Biochemist: Which surface of the target does the binder cover? These are the sequences.

Target, the molecular chaperone Tir from Pseudomonadota: MKTIKDFQDFLAAVRSETGIDAMTADEDGLMSVRVNDEFNLNLQFIEASGKILCFVETATLPQDAPASVYRELLAAALFGSETAGGYFALESKTGAVVYNYLFDSDRVEADVEQFVETLEKILQLCGMWAMRIEDLLKESEPEHQIEQVTTGRIYP

Starting minibinder: GLSVSEKVRLIKEEFRELFAKNGIDPNSFFAQQVFDMADRFEERKASGDAERLFDIFVEAMKKAIETYAKLDDIDPEIVERAKEIVERIRRQ

Backbone model:
């Protein structure tokens, strides 16, 4: 694919394969679709490189999230062991954890069925990680904080 | 003992045999992810300490086998056999 129009034409084949009529790109080459009432699936065509960037907001971390959550997210990317060759990134202002995966548009154009299957697996992977992050946040509730009786603080 | 390159080649060969014997499609998401991971390791080890990177790769591969097997509902016995292959070859 070379142009946003090529991407829009490719998405017609994707709509045929998925039966999801909402899978359409705007004039900027962005497609966004709510899937299973869980995730927004986003596909951005990048004309400069011929890549399709898939990104999915997977979770939002509290500002005081423990280091173990960040450590597991970083470890997951090593050799693509738990990210299917993509990666998790953090939007630092909001704490949003966003999954990213880069497709070669020439490869996916040759096999639309495989592309759709990969998208489905990506969403399943994001679901697994959303649950894992919740578990990590619950496990790390302030059991590790030293509970102190503040001897110098008196409420009259 | 075997070189890191020979070990990675053997892991890929034994995975192909295990998957074929158990009817796992080599184009399945599970199979593609584990082979892609081995290929990414091959690309990166050319620039680094092969022995140390390989031990890290083995642990990451066992994790990948578990993670991607869940997504494709792979039989737990096959998952355990795949992890055993990686561990056995590591020790060679």
């Amino acid at each position: 694919m070379k142009t946003i129009k090529d991407f829009q034409d490719f998405l017609a084949a994707v709509r045929s394969e998925t039966g999801i009529d909402a899978m359409t790109a705007d004039e900027d080459g962005l497609m966004s679709v709510r899937v299973n009432d869980e995730f927004n699936l986003n596909l951005q065509f990048i004309e400069a490189s011929g890549k399709i960037l898939c990104f999915v907001e997977t979770a939002t971390l509290p500002q005081d999230a423990p280091a173990s959550v960040y450590r597991e997210l970083l470890a997951a990317a090593l050799f693509g062991s738990e990210t299917a060759g993509g990666y998790f990134a953090l939007e630092s202002k909001t704490g949003a954890v966003v999954y990213n995966y880069l497709f070669d548009s020439d490869r996916v154009e040759a096999d639309v069925e495989q592309f759709v299957e990969t998208l489905e697996k990506i969403l399943q992977l994001c679901g697994m990680w959303a649950m894992r992050i919740e578990d990590l946040l619950k496990e790390s509730e302030p059991e590790h904080q030293i509970e102190q009786v503040t001897t110098g603080r008196i409420y009259p | 003992g075997l070189s890191v390159s020979e070990k990675v080649r053997l892991i890929k060969e034994e995975f192909r045999e295990l998957f074929a014997k158990n009817g796992i499609d080599p184009n399945s998401f599970f199979a593609q992810q584990v082979f892609d991971m081995a290929d990414r390791f091959e690309e990166r080890k050319a620039s680094g300490d092969a022995e140390r990177l390989f031990d890290i790769f083995v642990e990451a591969m066992k994790k990948a086998i578990e993670t991607y097997a869940k997504l494709d509902d792979i039989d737990p016995e096959i998952v355990e056999r795949a992890k055993e292959i990686v561990e056995r070859i590591r020790r060679q």

Structural biologist: Its second and third helices cover a target loop, L78 to G85, and a neighbouring helix bearing K121, Q124, L125 and M128. Residues numbered up to 72 are the binder's unless I say otherwise, and higher ones are the target's. All structures and binding changes here are computed, not measured. We compare each mutant with the template, the best design so far.

Biochemist: Is complex formation favoured or disfavoured by F29L with K63N?

Structural biologist: Strongly disfavoured, in the prediction. In the template, F29 rests against A84 and K121, and K63 against E82. Both side chains shrink, and no reliable bound structure emerges to show which matters.

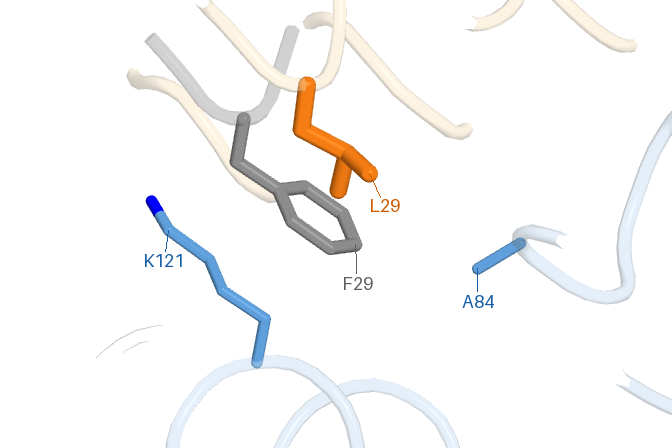
F29L beside target A84 and K121, with the old side chain gray, the new one orange and target residues blue. Each close-up shows one of several predicted models, with close polar atoms joined by dashes; a bond that most other predictions lack is treated as absent in the text.

Biochemist: Does the F29K, Q33F, A60S, K63R mutant bind less or more avidly?

Structural biologist: Less avidly, as modelled. R63 forms salt bridges with the target's E72 and E82 but approaches the positive R132. K29 trades A84 for Q124, F33 reaches K121, and S60 stays peripheral. M37 loses F79 and Y68 loses its packing on A84, perhaps outweighing the new polar contacts.

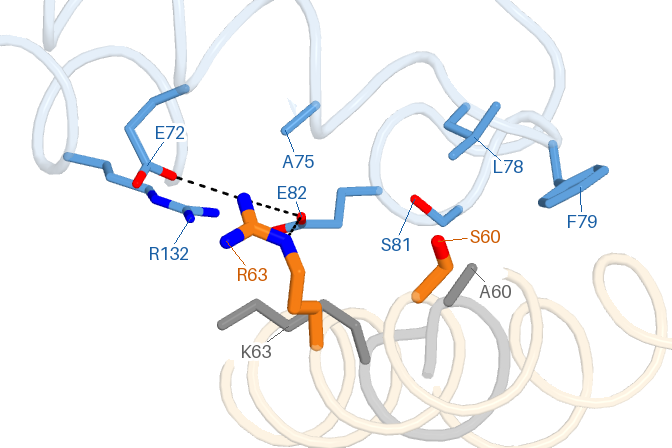
K63R and A60S near target E72, F79, E82 and R132.

Biochemist: What is the binding outcome of F29L with A60S?

Structural biologist: A predicted reduction. Leucine keeps K121 but loses A84, while serine, like alanine, only grazes the loop. The larger ring probably bridges the two surfaces better. Since this mutant still docks, F29L alone may not explain the earlier collapse.

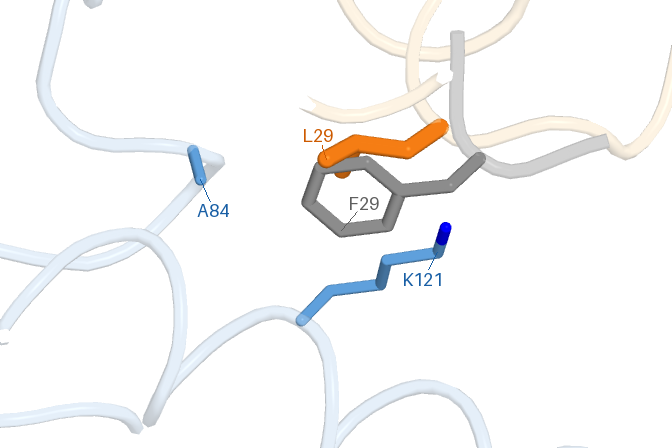
F29L beside target A84 and K121.

Biochemist: Sum up the consequence of M37I, R44W, I56F and Y68F.

Structural biologist: A steep computed decline, with no trustworthy complex. M37 and R44 normally touch F79, and I56 lies near it. Y68 hydrogen-bonds to the backbone from G80 to A84, so losing its hydroxyl is a plausible cause, though four replacements share the suspicion.

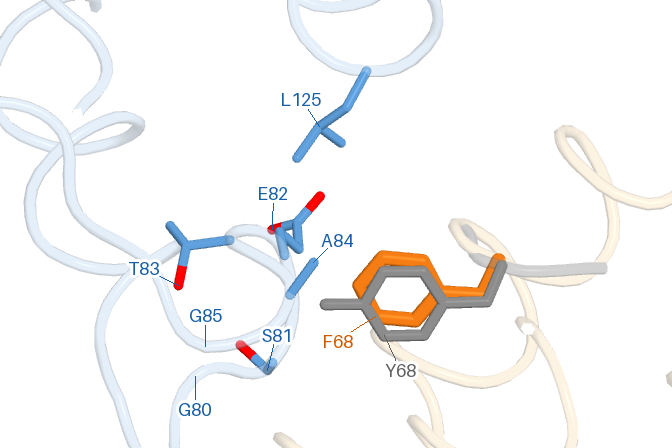
Y68F at the target loop from G80 to G85.

Biochemist: Do R40E and A60K favour or disfavour the complex?

Structural biologist: They are predicted to favour it, and this mutant becomes the template. Position 40 gives up its hydrogen bond to the F79 backbone. However, K60 lies along L78, F79 and S81 and hydrogen-bonds to the A75 backbone. Lysine's greasy stem and polar tip seem suited to a site alanine hardly reaches, although R40E may contribute too.

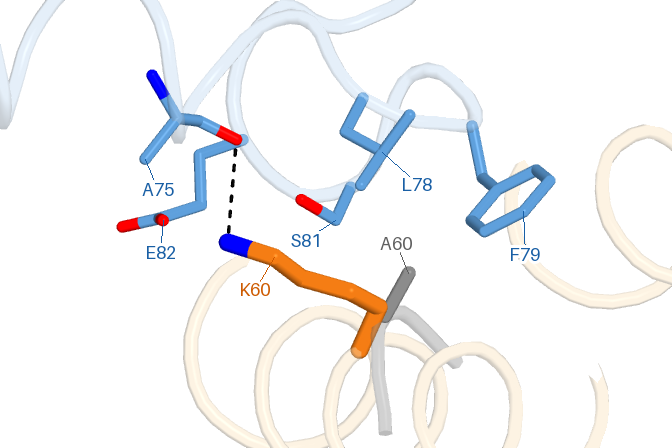
A60K beside target A75, L78, F79 and S81.

Biochemist: Is binding tighter or weaker with R44M and K60V?

Structural biologist: Much weaker, by prediction. M44 still touches F79, and V60 still meets L78, F79 and S81, but valine cannot make the hydrogen bond to A75. L53 also loses F79. New contacts from T67 and K70 apparently do not compensate.

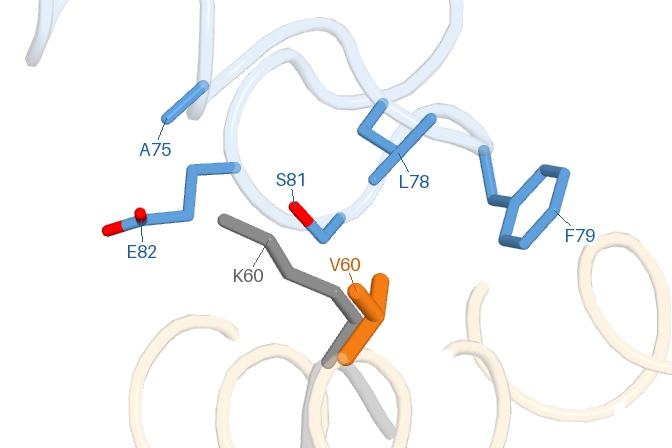
K60V beside target A75, L78, F79 and S81.

Biochemist: What comes of F41E with Y68E?

Structural biologist: A large modelled reduction, and no dependable placement. Two rings become carboxylates: F41 normally packs against F79, and Y68 grips the loop. Negative charge probably suits neither a hydrophobic ring nor backbone carbonyls near the acidic E82.

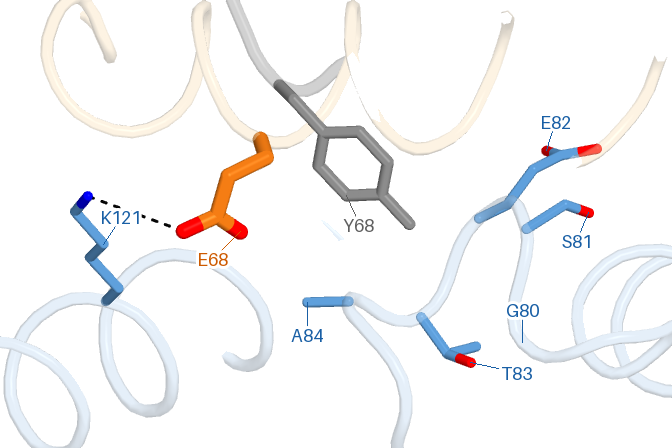
Y68E at the target loop from G80 to A84.

Biochemist: Briefly, what is the effect of K21R, R44Q, K60A and T67L?

Structural biologist: A predicted decline. Position 21 stays off the interface, Q44 keeps F79, and L67 gains E82 and M128. Returning to A60 sacrifices the A75 bond and most of that position's loop packing, which again suggests that lysine matters.

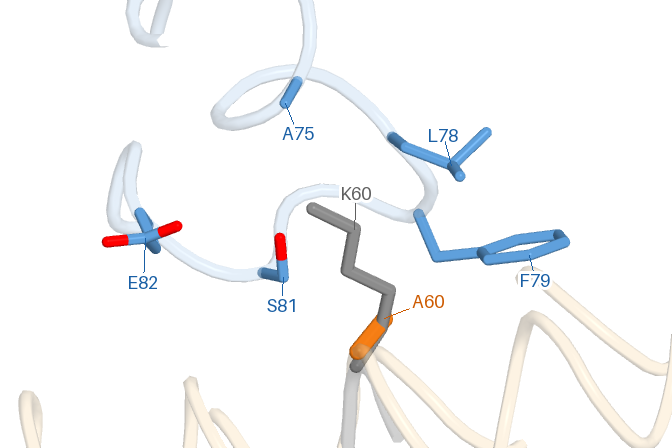
K60A beside target A75, L78, F79 and S81.

Biochemist: Is association favoured or disfavoured by R44M with A64G?

Structural biologist: Neither; computed binding is about the same, so the template stays. M44 keeps F79, G64 largely releases S81, and M37 picks up G80. That R44M is tolerated here points to K60V as the likelier cause of their joint loss.

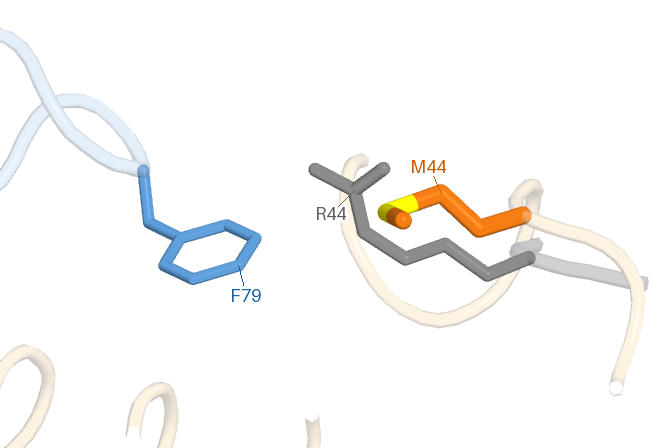
R44M beside target F79.

Biochemist: Does the F29W, A64N, T67G, D72I mutant bind less or more avidly?

Structural biologist: Far less avidly, as modelled, without a credible complex. Isoleucine cannot keep D72's salt bridge to K121. Tryptophan might crowd A84, asparagine might crowd S81, and glycine might loosen the third helix, but these effects cannot be separated.

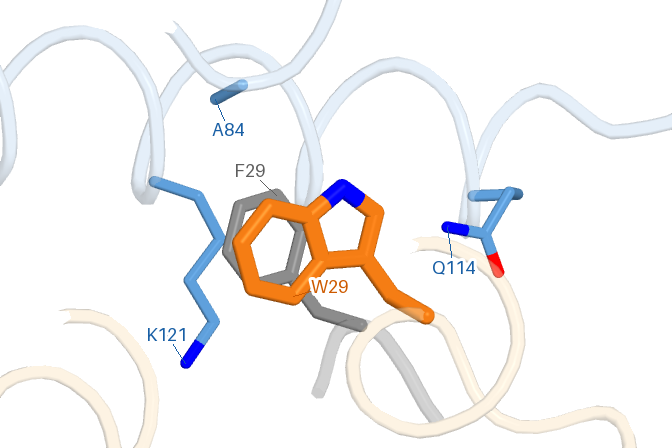
F29W near target A84, Q114 and K121, with the mutant laid onto the template's pose.

Biochemist: What is the outcome of Q33L, F41Y, L53E and K63M?

Structural biologist: A large predicted reduction, again with uncertain docking. In the template, Q33 touches A84, F41 and L53 touch F79, and K63 touches E82. The mutant plausibly suffers from putting polar groups beside F79 and removing a positive charge near E82.

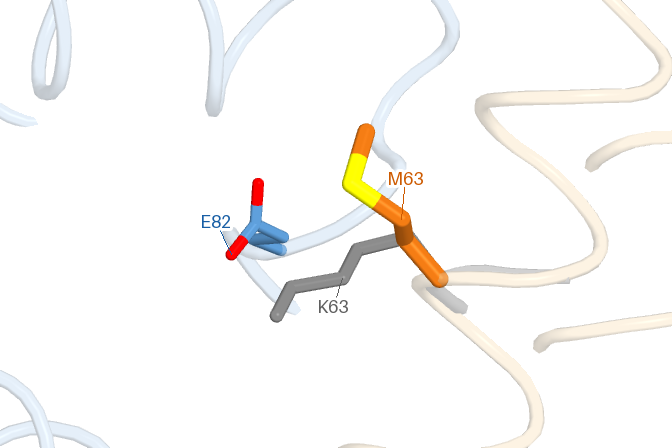
K63M near target E82, with the mutant laid onto the template's pose.

Biochemist: In a word or two, what effect do D25S and T67I have?

Structural biologist: Essentially none, computationally, and neither is kept. Position 25 sits in a loop off the interface. I67 packs against E82 and M128, which threonine only brushes, so extra contact need not mean a gain.

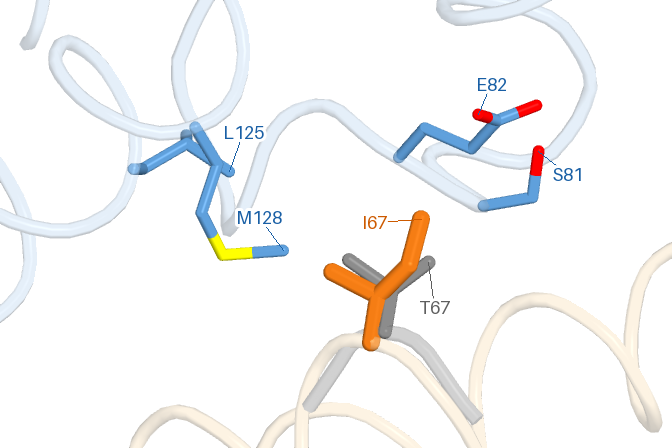
T67I beside target E82 and M128.

Biochemist: Is the complex favoured or disfavoured by M37R, R44Q, L71R and D72N?

Structural biologist: The prediction disfavours it strongly. R71 loses leucine's packing on Q124, L125 and M128, and N72 reduces the K121 salt bridge to a hydrogen bond. Q44 keeps F79, while R37 exchanges packing on F79 and S81 for a backbone bond and contact with G80. Lost hydrophobic contact is a likely cost.

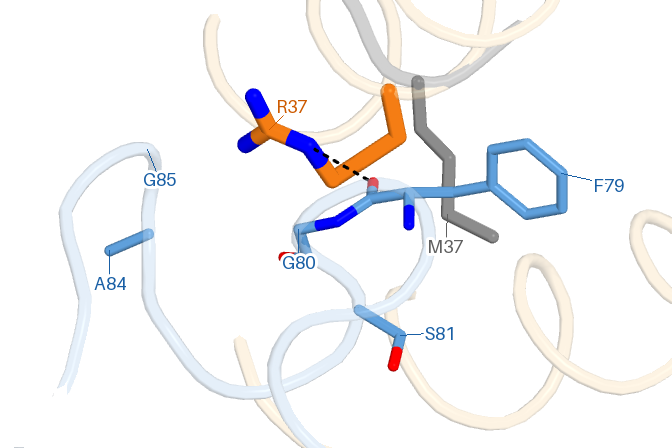
M37R beside target F79, G80 and S81.

Biochemist: Would R44G, F57V, T67K and K70D make binding less or more avid?

Structural biologist: Far less avid, in the model, with no convincing bound arrangement. Glycine removes the side chain touching F79, and valine shrinks another nearby. Positions 67 and 70, at the fringe of M128, change charge. The contacts cannot tell us which hurts most.

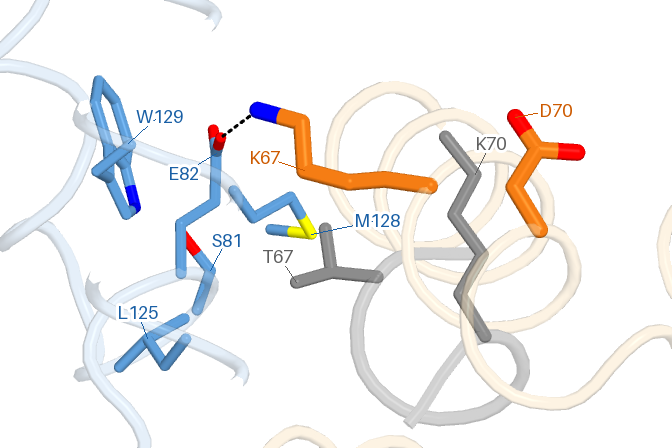
T67K and K70D near target E82, L125, M128 and W129.

Biochemist: What happens to binding with F29E and M37Y?

Structural biologist: A large computed reduction. E29 forms a salt bridge with K121 but loses A84 and approaches the negative E117. Y37 keeps F79 and S81 and adds a backbone bond, yet F41 loses F79, Q33 loses A84, and Y68 loses its bond to G80. The fit around the loop seems disturbed.

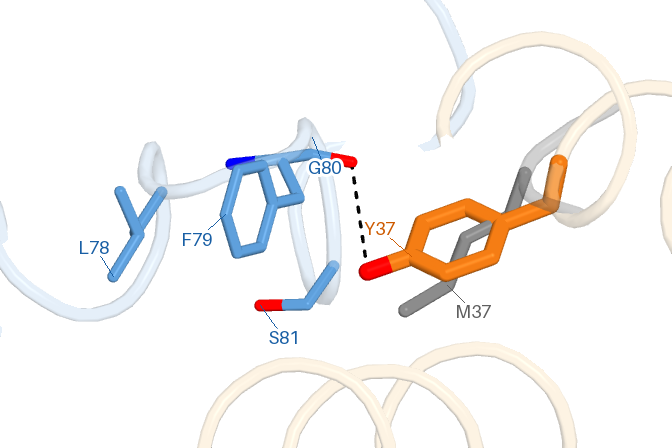
M37Y beside target F79, G80 and S81.

Biochemist: Describe the consequence of G1S, D25S, I56V and A64G.

Structural biologist: A predicted improvement, and all four enter the template. Positions 1 and 25 make no lasting target contact, V56 remains marginal to L78 and F79, and G64 eases off S81. Meanwhile M37 gains G80 and E40 gains F79. Smaller side chains may let the loop settle closer, but D25S and A64G each appeared in neutral mutants, so no single replacement earns the credit.

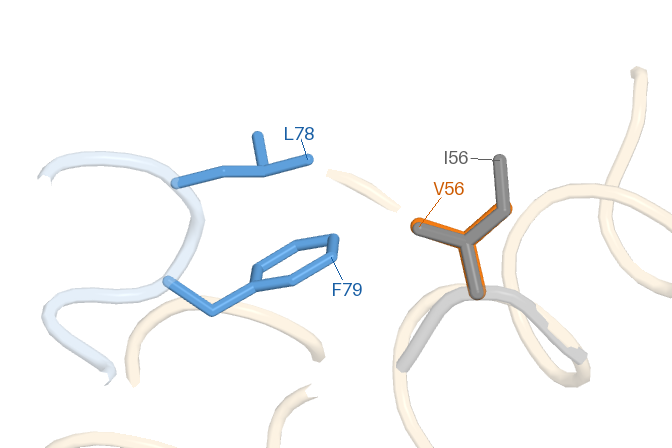
I56V near target L78 and F79.

Biochemist: Do S47G and V58P favour or disfavour association?

Structural biologist: They are expected to disfavour it. Neither position steadily touches the target, before or after, so contacts do not explain this. Both sit in helices, which glycine and especially proline tend to destabilise.

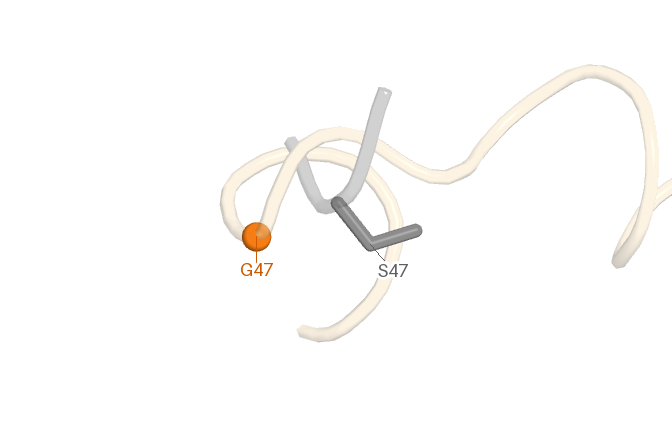
S47G, with no target residue close enough to be drawn.

Biochemist: Does the Q33W, M37S, K63R, Y68T mutant bind less or more avidly?

Structural biologist: Much less avidly, by prediction. T68 keeps contact with A84 but none of tyrosine's hydrogen bonds, and S37 scarcely reaches F79. W33 gains a bond to the G80 backbone and R63 a salt bridge to E82, apparently too little to replace that grip.

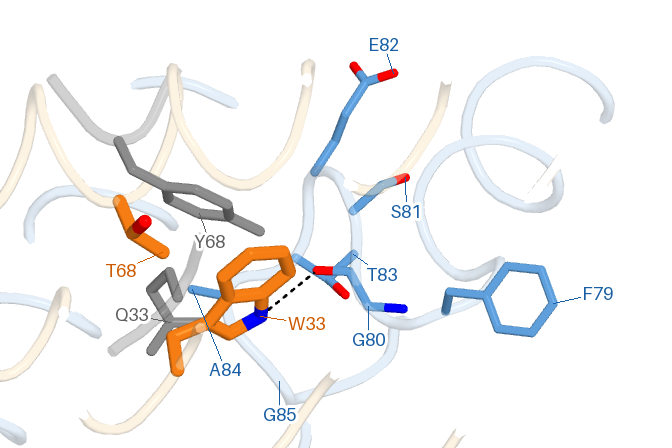
Y68T and Q33W at the target loop from F79 to G85.

Biochemist: Which design comes out best overall?

Structural biologist: The one carrying G1S, D25S, R40E, I56V, A60K and A64G. It has a confidently modelled interface and is predicted to bind far better than the start.

Its sequence is: SLSVSEKVRLIKEEFRELFAKNGISPNSFFAQQVFDMADEFEERKASGDAERLFDVFVEKMKKGIETYAKLDDIDPEIVERAKEIVERIRRQ

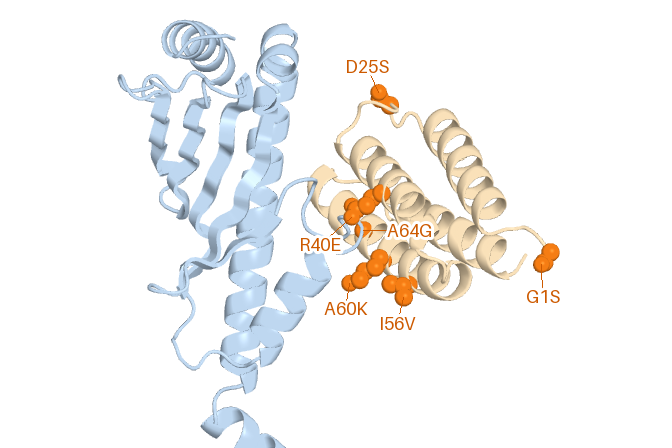
The final complex, with the target pale blue, the binder pale orange and side chains that differ from the start as orange spheres.

Biochemist: So what does this target want from a binder?

Structural biologist: The predictions favour a close wrap around its loop. That means tyrosine at 68 to hydrogen-bond to the backbone, lysine at 60 to cross the loop and reach A75, and hydrophobic M37 and F41 against F79. At the target's helix, they favour phenylalanine at 29 spanning A84 and K121, leucine at 71 against Q124 and L125, and aspartate at 72 paired with K121. Positions 44 and 67 appear more tolerant, and 64 can be very small.

These are inferences from combined replacements, but they argue against shortening 60 or 68, putting charge on 29, 37, 41 or 71, or placing proline inside a helix. New salt bridges do not seem to repay lost packing and backbone hydrogen bonds around the loop.